Fitting an antibody Fv to MJ1213

How can one binding surface suit oily side chains, positive charges and polar groups at once? This site on MJ1213, an uncharacterized protein from Methanocaldococcus jannaschii, mixes leucines and isoleucines with lysines, histidines and tyrosines, many of them in loops. Covering nonpolar surface is generally favorable, but a polar group that loses its water needs a new partner.

Target sequence: MKDRKILNEILSNTINELNLNDKKANIKIKIKPLKRKIASISLTNKTIYINKNILPYLSDEEIRFILAHELLHLKYGKYHINEFEEELLFLFPNKEAILINLINKLHQKK

Starting Fv: VH: EVQLVQSGAEVKKPGESLKISCKGSGYTFTDYLIGWVRQMPGKGLEWMGIIFPDNGETRYSPSFQGQVTISADKSITTAYLQWSSLKASDTAMYYCARDEPSGPYGFDHWGQGTLVTVSS VL: DIVMTQTPLSSPVTLGQPASISCRSSQSIESFLDPTNLYWLQQRPGQPPRLLIYEVSKRASGVPDRFSGSGAGTDFTLKISRVEAEDVGVYYCMQMLSLPITFGGGTKVEIK

Modelled complex:
């Protein structure tokens, strides 16, 4: 079971990797049930929502990937522009394998 | 109050150049993308492209890439759409709209439109 | 490119009766990691488009509660619970998940 301390550590490290330290105090994580989603972001509230029902089955690398993906939206906005995709691929050269594993976990746990 | 005010209607001949404008006011211009949308007479909406005025970065629809130029002058809070050589098929209403990249609203404010008529 | 297909093309409605507009995307615009960037626009005769609904179901500022949006995956719906004279116009769905931004073909709501 991942606890809040581990999530906050991964968040802090990922903020540093993305050079977002000037925004760190404004970024929140909330854990709640989500329908058909592993995670989501509110750009207005600067809040990352993580699916309560899937979180226990996520590895630390998968959590790091999810947080990096959502933080890139805070960095570049809602669009998957070239800079977004390039930075994500640089941090996660294996992103396609990670995405497949996440999709399988979502379908297995609903 | 947020406003996007577009330049007035244009009547042109094929082969002429044209630059139309969209002036933003009542908000921080450089925080928003400006998108351009075409509406041909009696037809639907077509996205032409976007610009982020702070750094001048643009993205074009494939249908409009190389056909128009989108630009901005942030010192006068104005975005532009321009043609080097107009065609009769460019006859349409052209809208600008703003979008906050970090916000959820999409195109939340639209200009009044600029009618461009191209005929011989 | 994500193609957005609206039905019906025209929706003549008696005043006070409901209207329902369907929008289908050529691929899922629902993401496991992103908000669903599906929007509805209203264009009254002779006017620019106006934002009506964002994130599938959230009403923009000043939009009456007779307008509601719903849907998931590839299938989305705009409903007007009781059509008023001021609701006459063309309604467009729009996706902003990926570039190019794309619109549905439009649905004309008119009073019969």
């Amino acid at each position: 079971m991942k606890d809040r301390k581990i999530l906050n550590e991964i968040l802090s490290n990922t903020i540093n990797e993305l050079n977002l330290n000037d925004k760190k105090a404004n970024i929140k994580i909330k854990i709640k049930p989500l329908k058909r989603k592993i995670a989501s972001i509110s750009l207005t509230n600067k809040t990352i929502y993580i699916n309560k029902n899937i979180l226990p089955y996520l590895s630390d690398e998968e959590i790091r990937f999810i947080l990096a993906h959502e933080l890139l939206h805070l960095k570049y906005g809602k669009y998957h522009i070239n800079e977004f995709e390039e930075e994500l691929l640089f941090l996660f050269p294996n992103k396609e394998a990670i995405l497949i594993n996440l999709i399988n976990k979502l379908h297995q746990k609903k | 109050e947020v406003q996007l005010v577009q330049s007035g209607a244009e009547v042109k001949k094929p082969g002429e150049s044209l630059k139309i404008s969209c002036k933003g006011s009542g908000y921080t211009f450089t925080d928003y993308l400006i998108g351009w949308v075409r509406q041909m007479p009696g037809k639907g909406l077509e996205w032409m492209g976007i610009i982020f005025p702070d750094n001048g970065e643009t993205r074009y629809s494939p249908s409009f890439q190389g056909q128009v130029t989108i630009s901005a002058d942030k010192s006068i809070t104005t975005a532009y759409l321009q043609w080097s050589s107009l065609k009769a098929s460019d006859t349409a209403m052209y809208y600008c709209a703003r979008d906050e990249p970090s916000g959820p609203y999409g195109f939340d404010h639209w200009g009044q439109g600029t009618l461009v008529t191209v005929s011989s | 490119d994500i193609v957005m297909t609206q039905t019906p093309l025209s929706s003549p409605v008696t005043l006070g009766q409901p209207a329902s507009i369907s929008c289908r995307s050529s691929q899922s615009i629902e993401s496991f990691l992103d908000p669903t960037n599906l929007y509805w626009l209203q264009q009254r005769p002779g006017q620019p488009p106006r934002l009506l609904i964002y994130e599938v179901s959230k009403r923009a500022s000043g939009v009456p509660d007779r307008f509601s949006g719903s849907g998931a995956g590839t299938d989305f719906t705009l409903k007007i619970s009781r059509v008023e004279a001021e609701d006459v116009g063309v309604y467009y769905c729009m996706q902003m998940l990926s570039l190019p931004i794309t619109f549905g073909g439009g649905t004309k709501v008119e009073i019969k």

Every structure and outcome here is computed, and none comes from a binding measurement. Residues are numbered sequentially along each chain, without an antibody numbering scheme. Binder residues carry the label VH or VL, and each step is compared with the working design, the best one so far.

Step 1. Is the variant with VH P101L and VL N37P a stronger or weaker binder than the starting design?

Prediction: Neither, about on par with it. CDR-H3 loses a rigid proline while CDR-L1 gains one. Neither Fv can be placed reliably on the target, so there are no contacts to compare, and the start remains the working design.

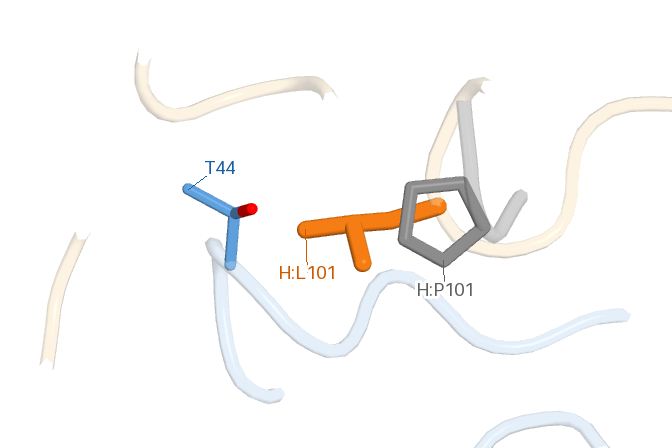
VH P101L near target Thr44, with the old binder laid onto the new pose, the old side chain gray, the new one orange and the target's residues blue. In every panel, a dashed line is a polar contact in that particular model; some don't hold up in repeat predictions, and the text doesn't count them.

Step 2. How do VH G106Q and VL D34H together change binding to the target?

Prediction: They erode binding. A flexible CDR-H3 glycine acquires a side chain and CDR-L1 loses a negative charge. With the binding geometry uncertain, neither can be singled out, and both are dropped.

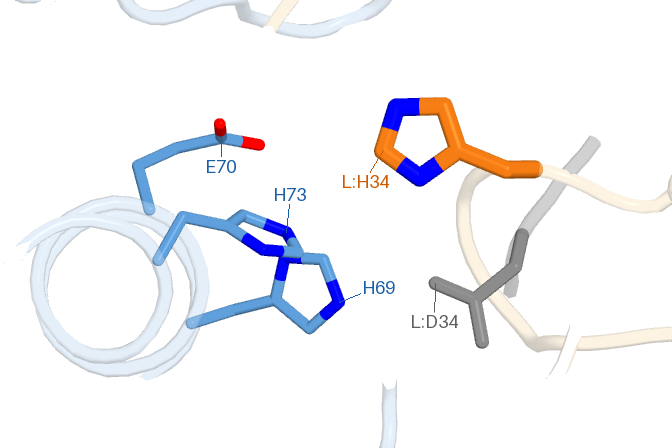
VL D34H near target His69, Glu70 and His73, with the old binder overlaid on the new pose.

Step 3. Is VL D34L affinity-enhancing, affinity-reducing or affinity-neutral?

Prediction: Affinity-reducing. Leucine branches much as aspartate does but has no charge or hydrogen-bonding group on its side chain. Polarity may therefore matter at this CDR-L1 position, although no dependable structure shows why. VL Asp34 stays.

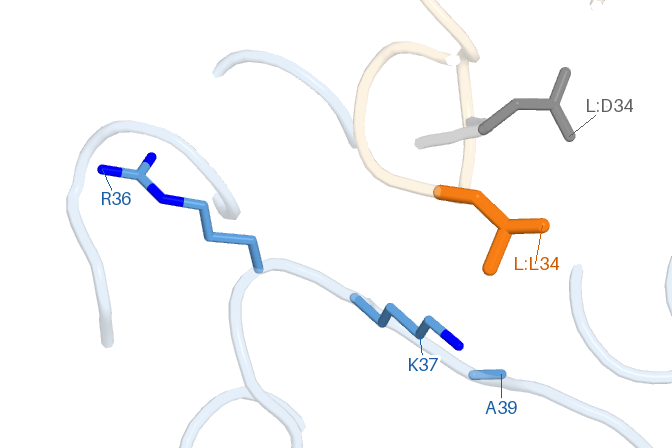
VL D34L near target Arg36, Lys37 and Ala39, with the old binder overlaid on the new pose.

Step 4. If we swap in VH D99H and VL F32V, does the binder hold onto the target any differently?

Prediction: Not really; much as before. The pair removes an acid from CDR-H3 and an aromatic ring from CDR-L1. The Fv's placement is unresolved either way, and neither change is kept.

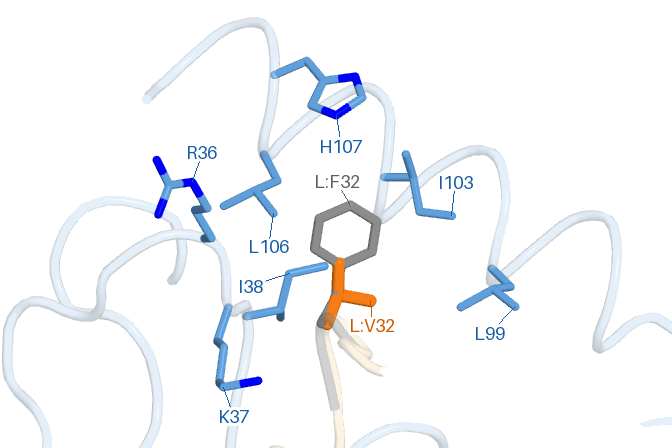
VL F32V among target residues including Ile38, Leu99, Ile103 and Leu106.

Step 5. Do VH G106Q and VL L97F disrupt association with the target?

Prediction: No, association is essentially unaffected. Both add bulk, in CDR-H3 and CDR-L3, without settling how the Fv sits, and neither is kept. Since VH G106Q is tolerated here, suspicion for step 2 leans toward VL D34H.

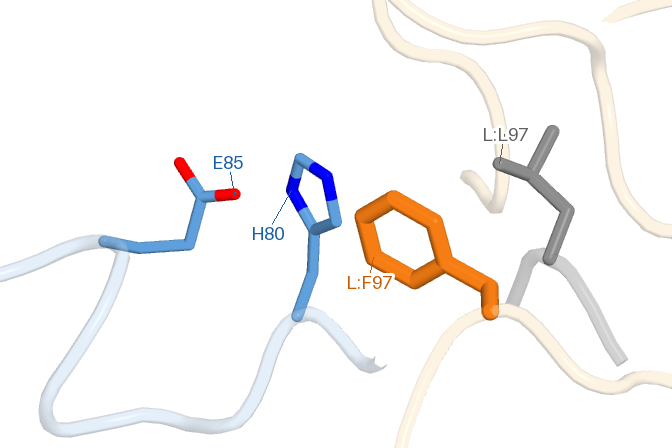
VL L97F beside target His80 and Glu85.

Step 6. Does VL L33Y improve binding to the target?

Prediction: No, it is roughly neutral. Tyrosine brings a ring and a hydroxyl to CDR-L1, but no trustworthy contacts emerge for either. The working design keeps its leucine.

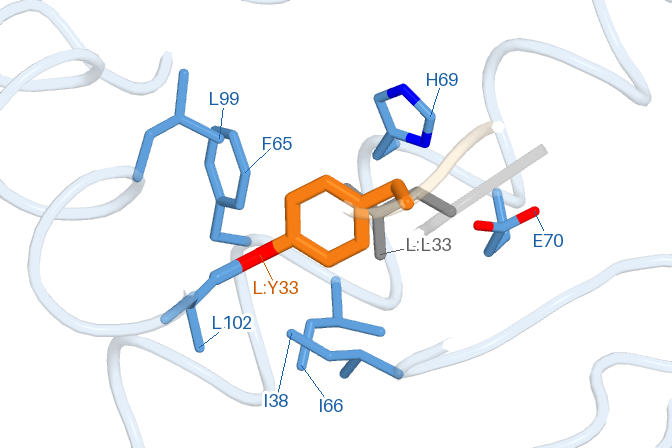
VL L33Y among target residues including Ile38, Phe65, Ile66 and His69.

Step 7. Is the variant with VH R59S and VL N37I a stronger or weaker binder than the working design?

Prediction: Weaker. CDR-H2 loses a long, positive side chain, and a CDR-L1 amide gives way to a hydrocarbon. The complex is too uncertain to show which matters, and both are discarded.

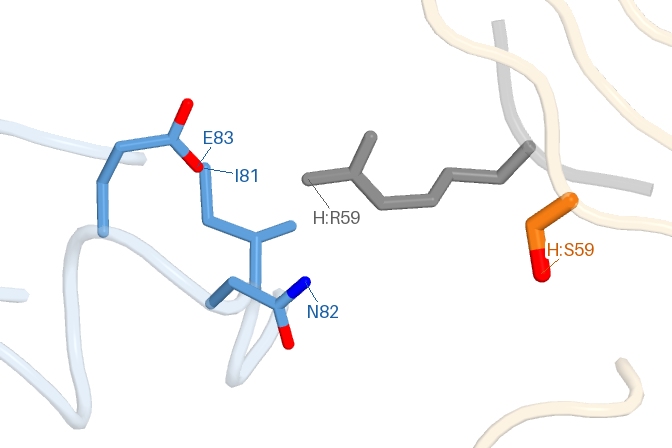
VH R59S beside target Ile81, Asn82 and Glu83.

Step 8. How do VH P104S and VL T36Q change binding to the target?

Prediction: They boost binding. The Fv now takes a credible position on the target. VL Gln36 in CDR-L1 lies against target Lys78, plausibly because glutamine reaches farther than threonine. VH Ser104 makes no lasting contact, though removing a proline could let CDR-H3 adjust. This step cannot divide the credit, and both changes enter the working design.

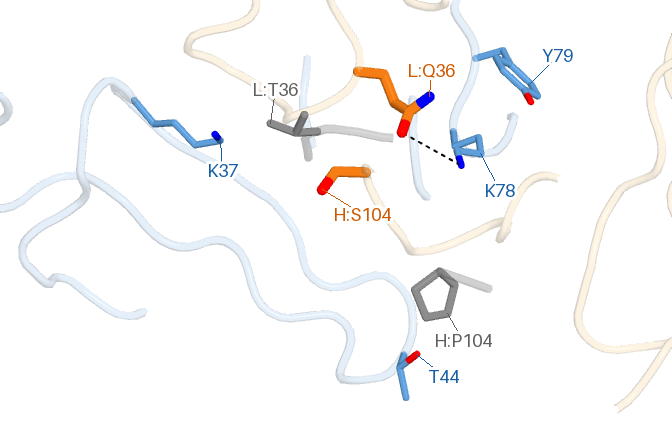
VL T36Q and VH P104S with target Lys37, Thr44, Lys78 and Tyr79.

Step 9. Is the pair VL P35Y and VL L97G affinity-enhancing, affinity-reducing or affinity-neutral?

Prediction: Affinity-reducing. Beforehand, VL Pro35 only grazes target Lys37, while VL Leu97 rests on target His80 and shares a backbone hydrogen bond with it. Afterward the Fv has no reliable placement. Loosening CDR-L1 and CDR-L3 together may be too costly, and the pair is dropped.

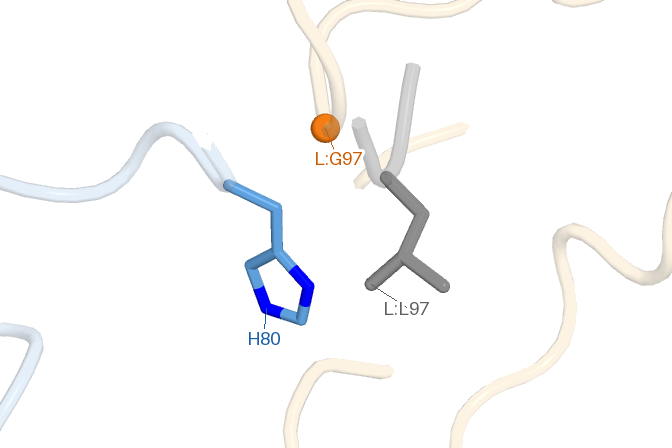
VL L97G beside target His80.

Step 10. If we swap in VL L97G alone, does the binder hold on any differently?

Prediction: Not really; about as well as before. The glycine gives up target His80 and just brushes Lys78. The Fv shifts, and VL Leu99 loses target His80 and Ile81, but VH Asn55 now hydrogen-bonds to target Glu83 and VH Glu57 engages Ile81 and Asn82. These gains seem to offset the losses. The working design retains VL Leu97.

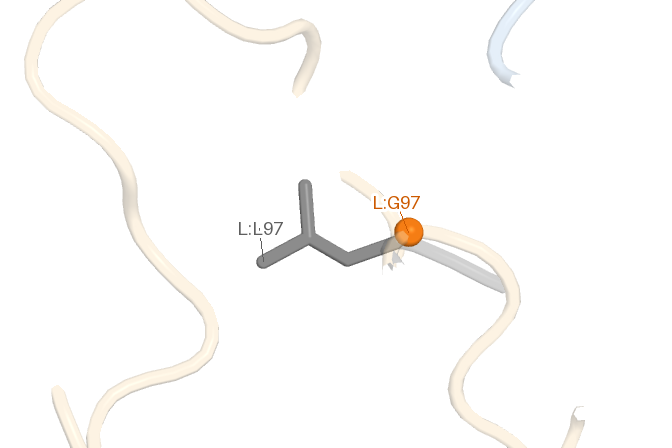
VL L97G, with the old binder overlaid on the new pose and no target residue near enough to draw.

Step 11. Do VH D99H and VL F32V, made in the present working design, disrupt association?

Prediction: Yes, association is severely disrupted. VH Asp99 ordinarily forms a salt bridge with target Lys78 and a hydrogen bond to Tyr79. VL Phe32 bonds backbone to backbone with target Ile38 and nestles among Ile38, Leu99, Leu102, Ile103 and Leu106. With both replaced, no dependable arrangement remains, and the pair is rejected. Its neutrality in step 4 probably reflects a design with no settled interface to lose.

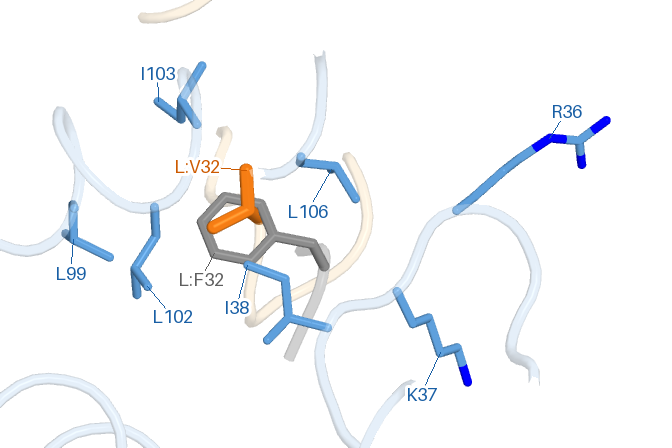
VL F32V among target residues including Ile38, Leu99, Leu102, Ile103 and Leu106.

Step 12. Does VH E57D improve binding to the target?

Prediction: No, it is roughly neutral. This CDR-H2 acid becomes one carbon shorter, and neither version steadily touches the target. Elsewhere, hydrogen bonds appear to target Thr44 and Lys37, while VL Asp34 comes close to the like charge of target Glu70, perhaps cancelling the benefit. The change is not kept.

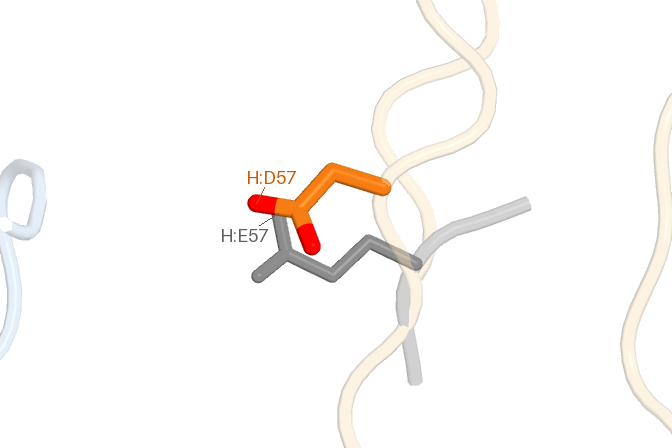
VH E57D, with no target residue near enough to draw.

Step 13. Is the variant with VL F32V alone a stronger or weaker binder than the working design?

Prediction: Stronger. Valine still meets target Ile38, Leu102, Ile103 and Leu106, though the Leu99 contact and the backbone bond to Ile38 go. VL Leu33 now reaches target Phe65, and VH Arg59 bonds to the backbone of target Tyr76. A compact hydrophobic residue may let the Fv seat more comfortably, and it is carried forward. This also points to VH D99H, with its lost salt bridge, as the likely problem in step 11.

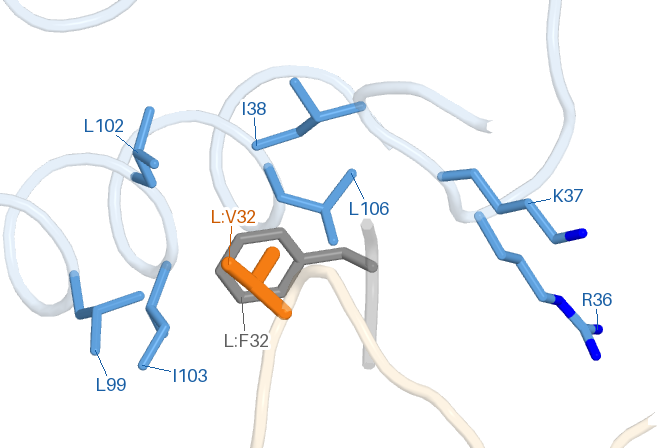
VL F32V with target residues including Ile38, Leu102, Ile103 and Leu106.

Step 14. How do VH L33Y and VH E100G change binding to the target?

Prediction: They boost binding. In CDR-H1, VH Leu33 touches only target Tyr79, whereas tyrosine lies against both Lys78 and Tyr79 and hydrogen-bonds to the Lys78 backbone. In CDR-H3, VH position 100 bonds to target Lys78 through its main chain, so glycine preserves that link. VH Arg59 loses its bond to target Tyr76. The tyrosine offers the more visible explanation, but neither change is tested alone, and both are kept.

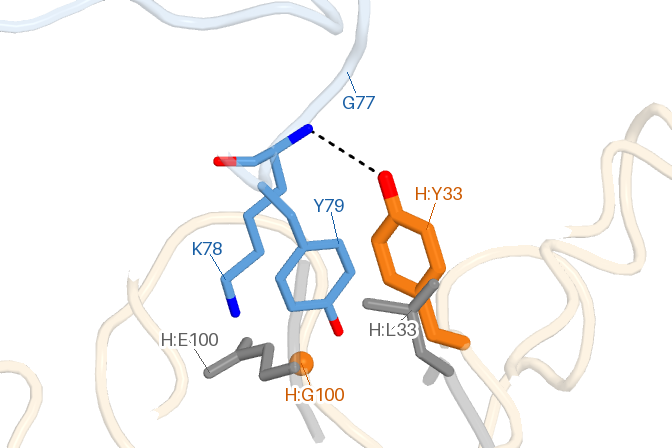
VH L33Y and VH E100G with target Gly77, Lys78 and Tyr79.

Step 15. Is VL P35Y alone affinity-enhancing, affinity-reducing or affinity-neutral?

Prediction: Affinity-neutral. The proline has no persistent contact at this stage, while tyrosine hydrogen-bonds to the backbone of target Ile41. VH Arg59 gains a salt bridge with target Glu83 and CDR-H3 picks up target Leu43, but VL Leu33 leaves target Ile38. Added contacts evidently need not bring a net gain, and the proline stays.

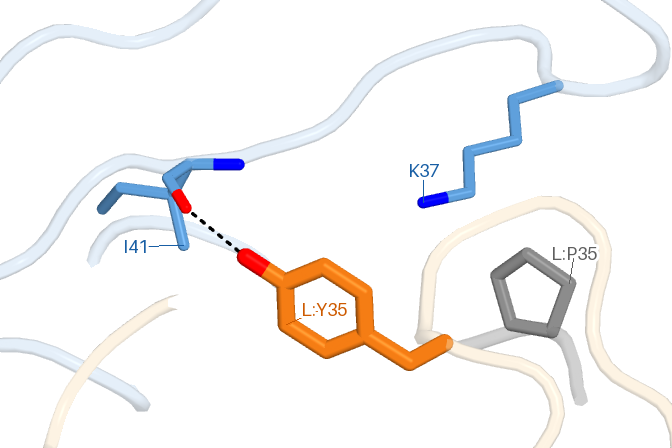
VL P35Y near target Lys37 and Ile41, with the old binder overlaid on the new pose.

Step 16. If we swap in VH Y33F and VL L97S, does the binder hold on any differently?

Prediction: Yes, its hold weakens. VH Phe33 still covers target Lys78 and Tyr79, but without a hydroxyl it cannot bond to the Lys78 backbone. VL Ser97 has the opposite problem, keeping the backbone bond to target His80 but losing the packing. CDR-L1 also loses packing against target Ile38 and His80, while gaining some on Leu99. Either change could be responsible, and both are dropped.

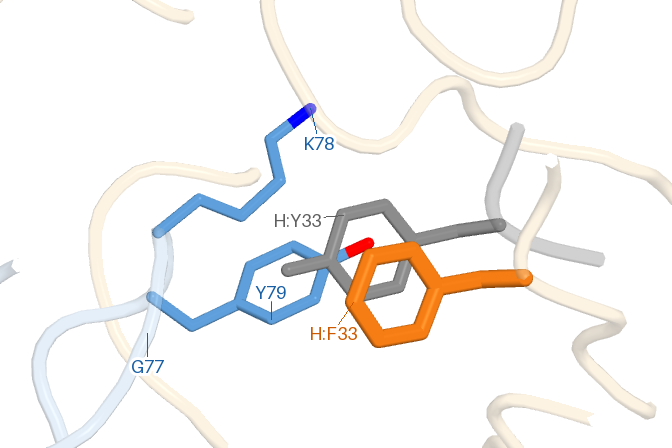
VH Y33F with target Gly77, Lys78 and Tyr79.

Step 17. Does VH P101N disrupt association with the target?

Prediction: No, association is promoted. This CDR-H3 proline only skims target Lys78. Asparagine settles against target Leu43 and Thr44 and hydrogen-bonds to their backbone, and VH Arg59 regains the backbone of target Tyr76. A small amide that both donates and accepts hydrogen bonds appears well suited to this loop. It joins the working design.

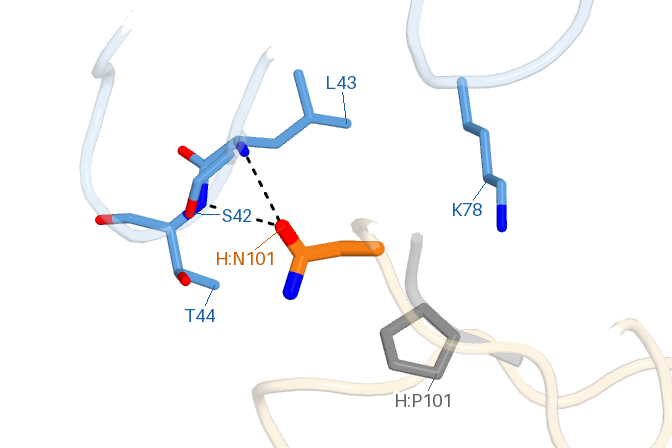
VH P101N with target Ser42, Leu43, Thr44 and Lys78.

Step 18. Does VL Q36T improve binding to the target?

Prediction: No, it makes binding slightly worse. Glutamine leans on target Lys78 and bonds to its backbone, while the original threonine seems too short to keep any contact. VL Asp34 also loses its packing on target His80. New contacts from VL Val32 to target Leu102 and VL Leu33 to target Ile66 may soften the loss. Glutamine stays, with a modest contribution of its own.

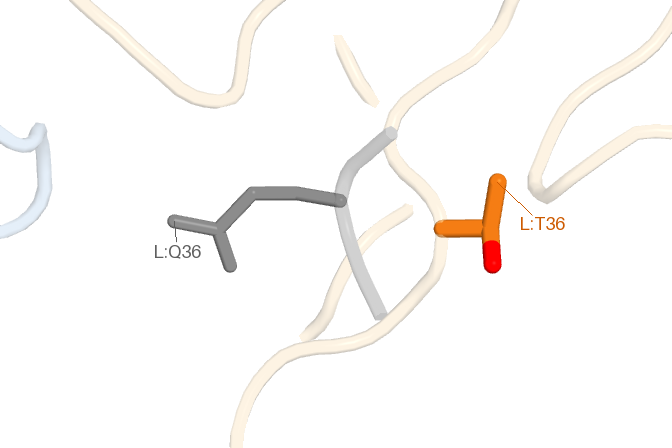
VL Q36T, with the old binder overlaid on the new pose and no target residue near enough to draw.

Step 19. Is the VL L97G variant of the present working design a stronger or weaker binder?

Prediction: Weaker. The backbone bond to target His80 survives, but glycine has no side chain to rest there. Hydrogen bonds from VH Asn101 to target Thr44 and VL Asp34 to target His73 also go, although CDR-L1 gains contact with target Leu102 and Ile66. The compensating CDR-H2 contacts of step 10 do not appear, which may explain the different result. Leucine stays.

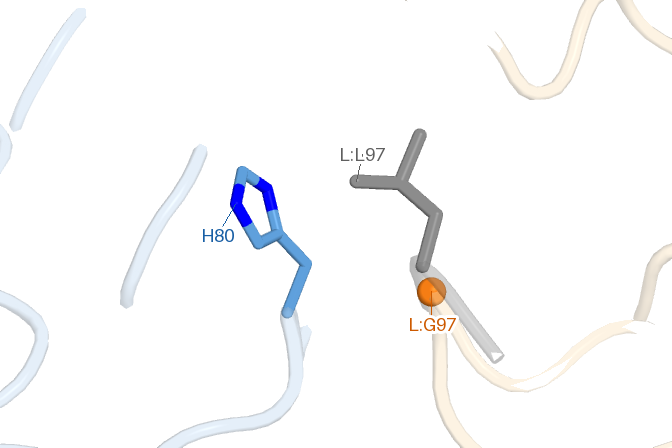
VL L97G next to target His80.

The best design overall is the one from step 17, carrying VH L33Y, E100G, P101N and P104S with VL F32V and T36Q. It is predicted to bind far better than the start, with moderate confidence in its modelled interface.

Final Fv: VH: EVQLVQSGAEVKKPGESLKISCKGSGYTFTDYYIGWVRQMPGKGLEWMGIIFPDNGETRYSPSFQGQVTISADKSITTAYLQWSSLKASDTAMYYCARDGNSGSYGFDHWGQGTLVTVSS VL: DIVMTQTPLSSPVTLGQPASISCRSSQSIESVLDPQNLYWLQQRPGQPPRLLIYEVSKRASGVPDRFSGSGAGTDFTLKISRVEAEDVGVYYCMQMLSLPITFGGGTKVEIK

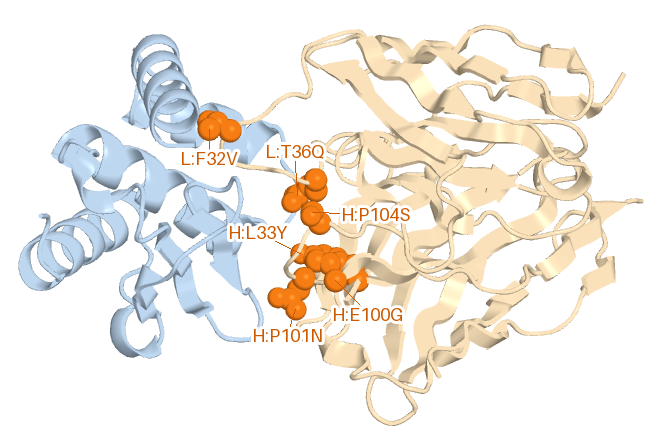
The whole final complex, with the target pale blue, the binder pale orange and the side chains that differ from the start as orange spheres.

What does this target want from a binder? The predictions favor surrounding its loop from Lys78 to Ile81. An acid at VH 99 pairs with target Lys78 and bonds to Tyr79, while tyrosine at VH 33 and glutamine at VL 36 each combine packing with a bond to the Lys78 backbone. Leucines at VL 97 and VL 99 bond through their main chains to target His80 and between them cover Tyr79, His80 and Ile81.

Around that core, the predictions favor a small amide at VH 101 for the backbone of target Leu43 and Thr44, and aspartate at VL 34 for hydrogen bonds to target His69, His73 and His80. Aliphatic side chains, valine at VL 32 and leucine at VL 33, suit the nonpolar surface of target Ile38, Phe65 and Ile103.

They argue against giving up the aspartates at VH 99 and VL 34, against a bulky phenylalanine at VL 32, and against shortening VL Leu97 or, more mildly, VL Gln36 in the finished interface. Removing the hydroxyl of VH Tyr33 is suspect too, though it is tried only in a pair. These preferences depend on context, since a change that is neutral in one working design can lower predicted binding in another.